# Mutations in a minibinder against a Massilia arenosa polyketide cyclase

Target, a polyketide cyclase from Massilia arenosa (possibly one domain of it): MRDNTGIALSRPLPLDAIRLPAAAAVLVSRAPRCVSYELHGHLAAPPAAVWAALRDVERWPRWTPTVTRAAWVHQATLVTGARVRLHQPGLLPATWTVEQAEPFRGFSWSCQGLGVSVQAGHWIEPAADGCQLCLTITLRGPCAAAAALLFGRLNQRYLQRELAGLAEYLGRCHPPVSMNGDATP

Starting minibinder, 70 residues: SERERRIERALSEIRARMRAIRRLEQAGDDEEADRRKASLFRFIQQILEQLDGEDREEILRTLEREFGVI

The site centred on a largely hydrophobic helical stretch of the target, from Cys143 to Leu154. Around it lay Gly90 to Leu92, Leu114, Val116, Pro142 and a segment containing Arg30 and Arg33. The starting binder engaged it mainly through helix 2, with additional contacts from helices 1 and 3.

All structures and outcomes here were computed, and no affinity was measured. Each variant was made from, and compared with, the best design up to that point, called the parent. Mutations always refer to the binder.

## D34K+V69A

With D34K+V69A, predicted binding came out about equal to the parent's. In helix 2, Asp34 had grazed target Gly90 and Leu154, and lysine grazed only Gly90. Loop position 69 made no stable contact as either valine or alanine. Both sites appeared peripheral in this pose, and neither mutation was kept.

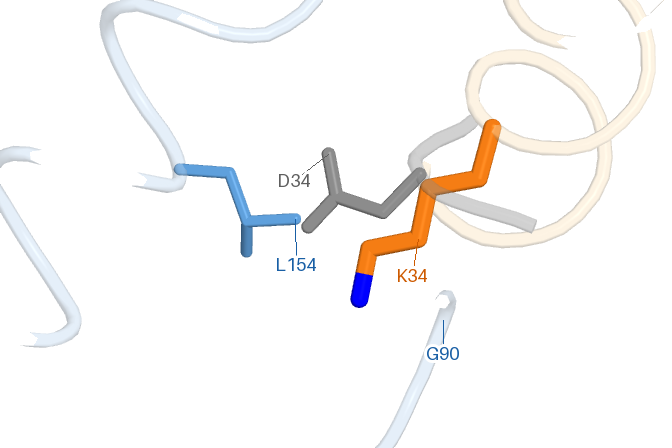
D34K near target Gly90 and Leu154, with the old side chain gray, the new one orange and target residues blue. The close-ups each come from a single predicted structure, whose polar contacts are dashed; the description keeps to bonds found in a majority of the models.

## F67Y

F67Y left predicted binding flat. Both aromatic rings, in helix 3, rested against target Leu149, and the added hydroxyl found no hydrogen-bond partner on the target. The parent was unchanged.

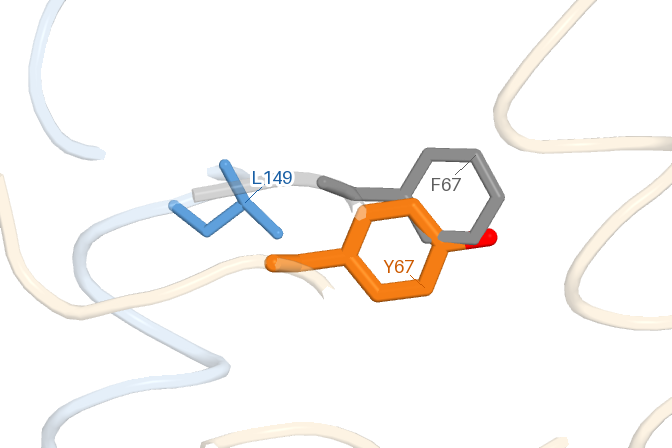
F67Y beside target Leu149.

## L60K

The L60K variant was expected to bind more weakly than the parent. Leu60, in helix 3, had packed against target Cys143, whereas the variant could not be placed reliably. A charge was probably costly at this nonpolar contact, and leucine was retained.

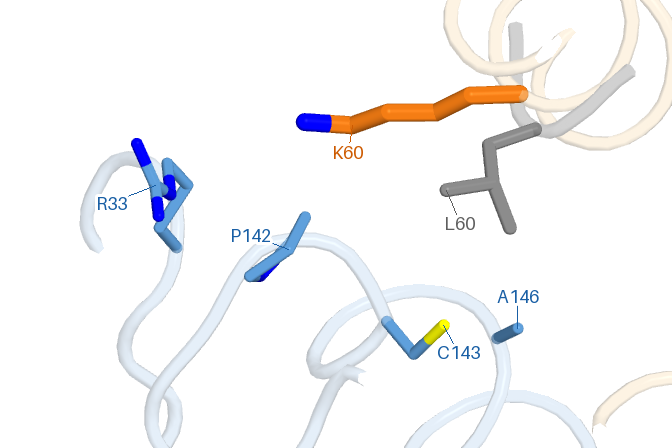
L60K overlaid on the parent's pose, with target Arg33, Pro142, Cys143 and Ala146.

## L48V

L48V amounted to a neutral mutation for modelled binding. In helix 2, leucine's slight contact with target Cys143 gave way to valine packing on Leu114, and binder Asp30 formed a salt bridge with target Arg153. These contacts brought no net benefit, and the mutation was dropped.

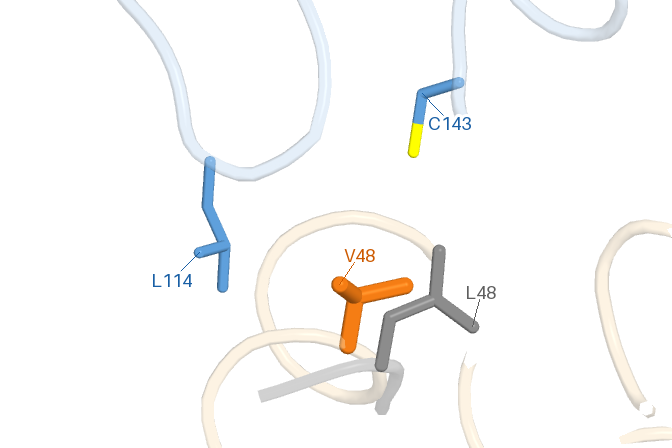
L48V with target Leu114 and Cys143.

## K37W

Introducing K37W resulted in a predicted loss of binding. Lys37, in helix 2, had lain against target Leu150 and Phe151, but tryptophan yielded no dependable pose. Lysine's flexible hydrocarbon stem may have fitted where a bulky, rigid indole could not. Lysine stayed.

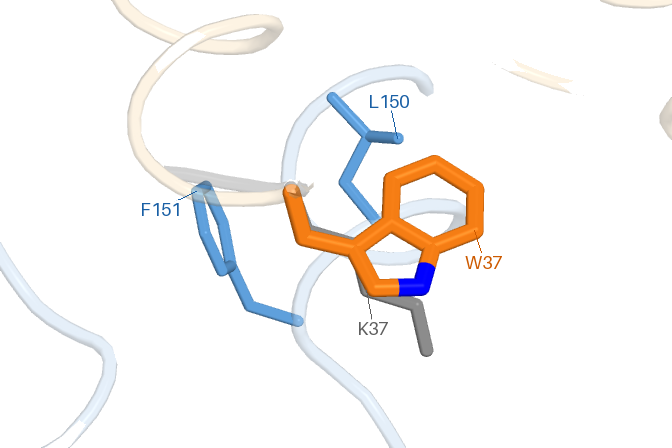
K37W overlaid on the parent's pose, with target Leu150 and Phe151.

## A38H

With A38H, modelled binding came out stronger than the parent's. Ala38, in helix 2, had only brushed target Gly90, Leu92 and Phe151. Histidine hydrogen-bonded to the Gly90 backbone and packed against Leu91 and Leu92. Its polar ring seemed well matched to a loop offering both accessible backbone and hydrophobic side chains. This variant became the parent.

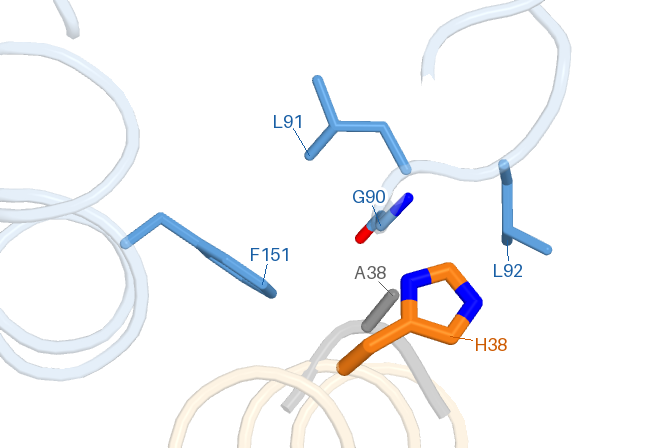
A38H with target Gly90, Leu91, Leu92 and Phe151.

## I44P

I44P sent predicted binding down. Ile44 had made only marginal contact with target Leu150, yet the proline variant had no reliable pose. Proline lacks a backbone amide hydrogen and probably disrupted helix 2, which carried much of the interface. It was discarded.

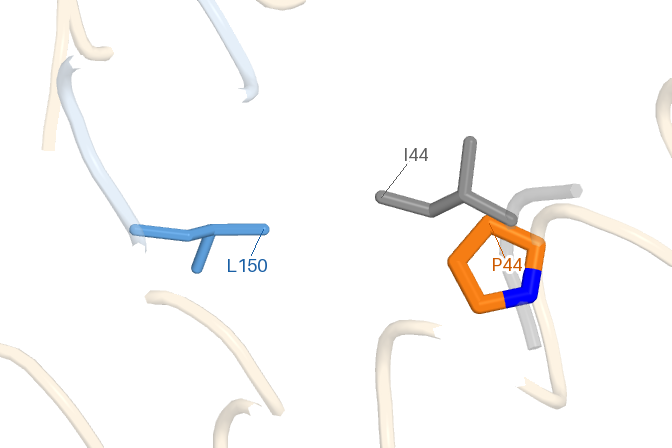
I44P overlaid on the parent's pose, with target Leu150.

## F41Y

For F41Y, expected binding was on par with the parent's. Phe41, in helix 2, had packed on target Ala147, Leu150 and Phe151. Tyrosine preserved these contacts, reached Leu114, Cys143 and Ala146, and hydrogen-bonded to the Leu114 backbone. However, the pose shifted, binder Lys37 lost its packing on target Leu150, and binder Arg22 approached the like-charged target Arg153. Gains and losses may have cancelled, and phenylalanine was kept.

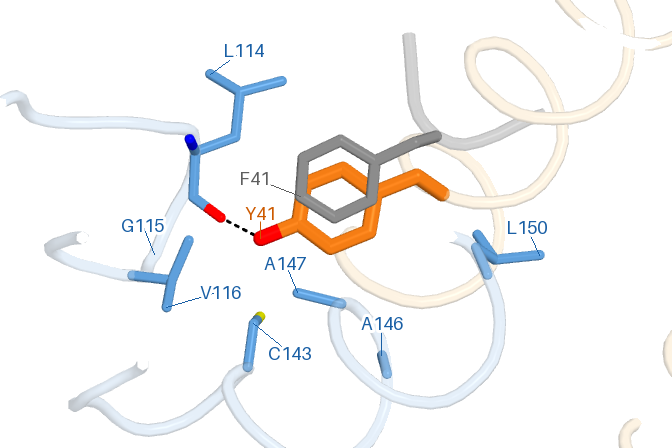
F41Y with target Leu114, Gly115, Val116, Cys143, Ala146, Ala147 and Leu150.

## H38T

H38T was a downgrade to predicted binding. The variant could not be positioned with confidence. Threonine was probably too short to reproduce histidine's hydrogen bond to target Gly90 and its packing on Leu91 and Leu92, so histidine remained.

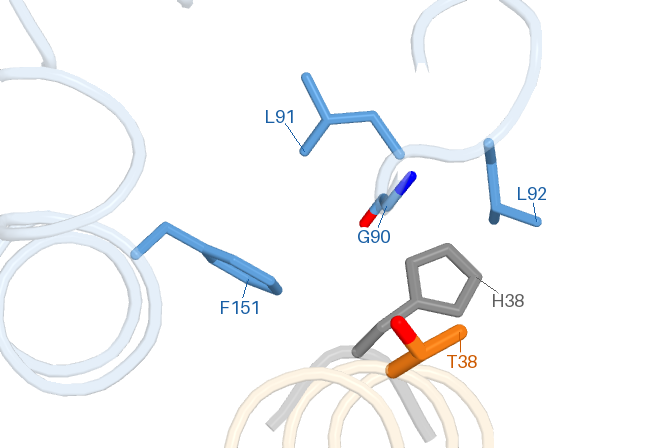
H38T overlaid on the parent's pose, with target Gly90, Leu91, Leu92 and Phe151.

## E57D

Adopting E57D produced an improvement in computed binding. Glu57, in helix 3, had scarcely reached target Arg33, whereas aspartate formed a salt bridge with it. Since the charge was unchanged, the shorter side chain presumably placed its carboxylate better. The gain came despite binder Arg56 and Arg22 nearing target Arg33 and Arg153, respectively. The mutation was carried forward.

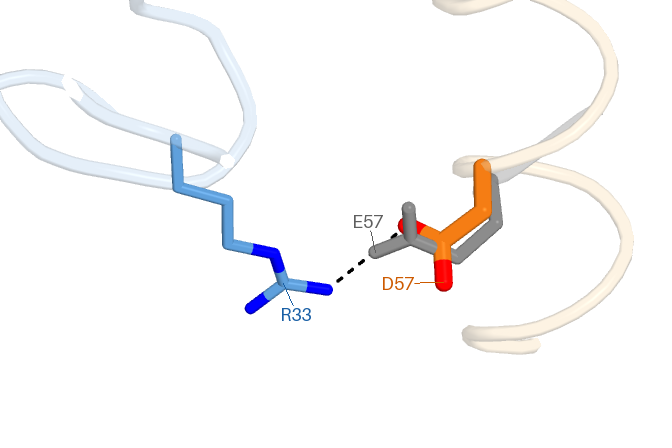
E57D with target Arg33, the old binder overlaid on the new pose.

## H38L+F41N

With H38L+F41N, predicted binding came out far weaker than the parent's, and no credible pose emerged. Leucine's side chain could not replace the hydrogen bond from His38 to target Gly90. Asparagine, small and polar, replaced a ring that had contacted target Val116, Cys143, Ala146, Ala147, Leu150 and Phe151. Either change could have been responsible, and both were rejected.

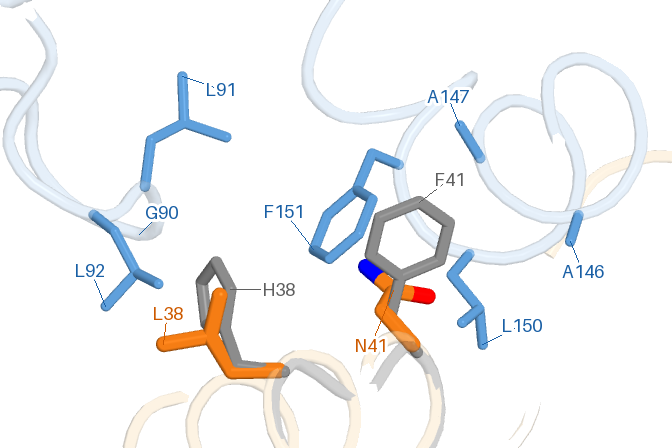
H38L+F41N overlaid on the parent's pose, with target Gly90 to Leu92, Ala146, Ala147, Leu150 and Phe151.

## V69D

V69D held modelled binding level. In this parent, Val69 packed on target Arg30, while aspartate only skirted Arg153. The backbone hydrogen bond of binder Ile70 moved from target Gln156 to Arg153. The tail seemed able to trade contacts at little cost, and valine was retained.

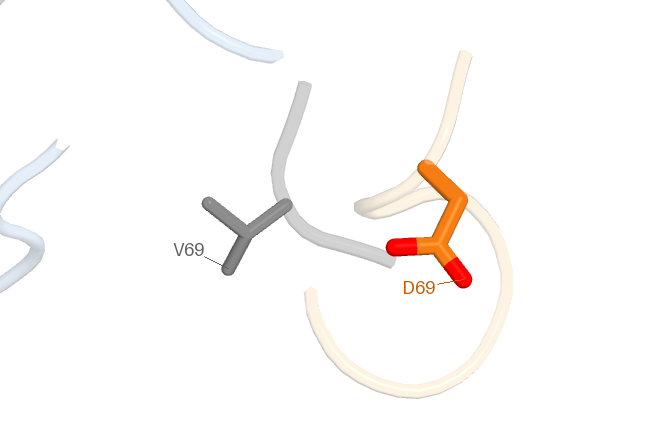
V69D, the old binder overlaid on the new pose, with no target residue close enough to be drawn.

## L60V+F67Y

The L60V+F67Y variant was expected to bind far more strongly than the parent. Leu60 had by then only loosely approached target Pro142, Ala145 and Ala146, whereas valine packed on Pro142. Position 67 stayed against target Leu149. Binder Leu48 also gained packing on Pro142, and binder Glu64 hydrogen-bonded to the backbone of target Arg33.

The smaller valine may have let helix 3 sit closer. F67Y alone had been neutral in an earlier parent, which pointed toward L60V, but valine was never tested alone. Both mutations were carried forward.

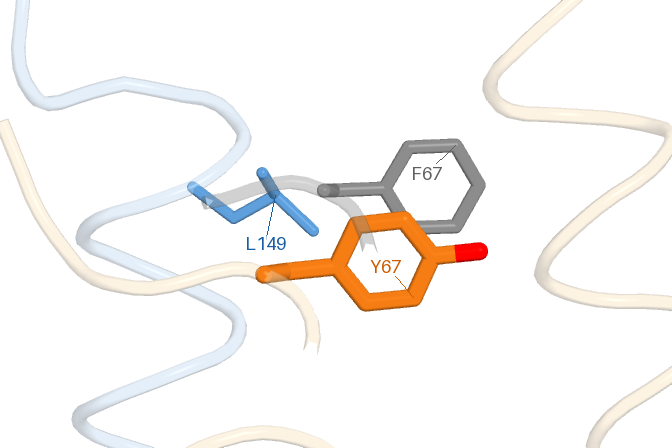
The F67Y mutation of this variant, beside target Leu149.

## D34M+Y67L

D34M+Y67L was an upgrade to predicted binding. Asp34 had barely met target Gly90, while the nonpolar methionine packed on Gly90 and Phe151. Leu67 kept the contact with target Leu149, added Arg30, Ala145 and Ala148, and formed a backbone hydrogen bond with Arg30. Binder Leu63 and Glu66 also settled against Leu149, and Lys37 hydrogen-bonded to the backbone of target Leu150. Both new side chains appeared to extend hydrophobic packing, although their contributions could not be separated. This variant became the parent.

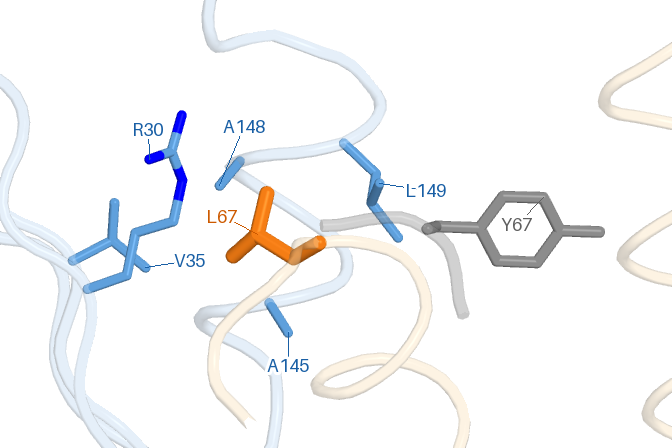
Y67L with target Arg30, Val35, Ala145, Ala148 and Leu149, the old binder overlaid on the new pose.

## L40A+V60M

Taking on L40A+V60M led to a large predicted loss of binding. Ala40, in helix 2, still touched target Leu150, though with less side chain than leucine. Met60 only grazed target Pro142, Cys143 and Ala145, where valine had packed on Pro142. Binder Gln45, Glu64 and Glu66 lost packing on target Cys143, Pro32 and Leu149, respectively. Methionine may have pushed helix 3 outward, or alanine may have left a gap. Neither was kept.

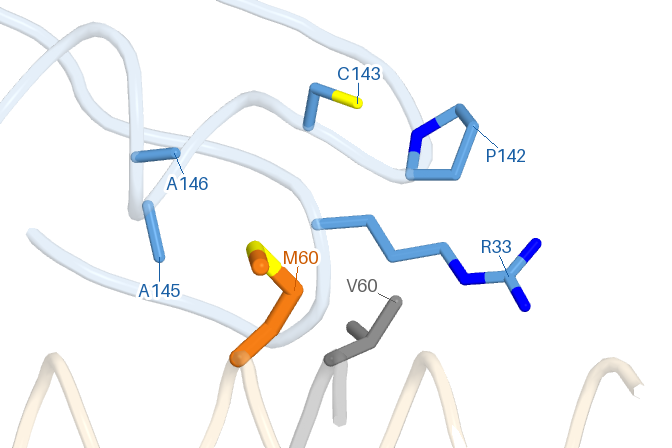
V60M with target Arg33, Pro142, Cys143, Ala145 and Ala146.

## Resulting design and site preferences

The best design was the D34M+Y67L variant: SERERRIERALSEIRARMRAIRRLEQAGDDEEAMRRKHSLFRFIQQILEQLDGEDRDEIVRTLERELGVI

It differed from the start by D34M+A38H+E57D+L60V+F67L. Its interface was modelled with confidence, and its predicted binding was far stronger than that of the starting binder.

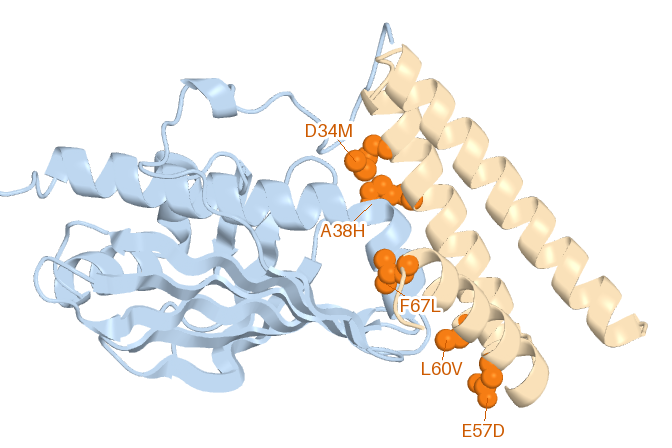
The final complex, with the target pale blue, the binder pale orange and side chains that differ from the start as orange spheres.

The predictions favored a hydrophobic core against the target helix, with an aromatic ring at binder position 41 and Met18, Lys37 and Leu40 around target Leu150. They also favored compact valine at position 60 against target Pro142, Met34 against Phe151 and Leu67 against Ala145, Ala148 and Leu149, although each of these arrived in a double mutant. At the edges, the preferred polar groups were His38, bonded to the backbone of target Gly90, and Asp57, paired with target Arg33. Position 69 tolerated varied side chains.

The predictions argued against tryptophan at 37, threonine at 38, proline at 44 within helix 2 and lysine at 60, as well as the pairs H38L+F41N and L40A+V60M. Additional contacts alone, as with F41Y, did not ensure a predicted gain.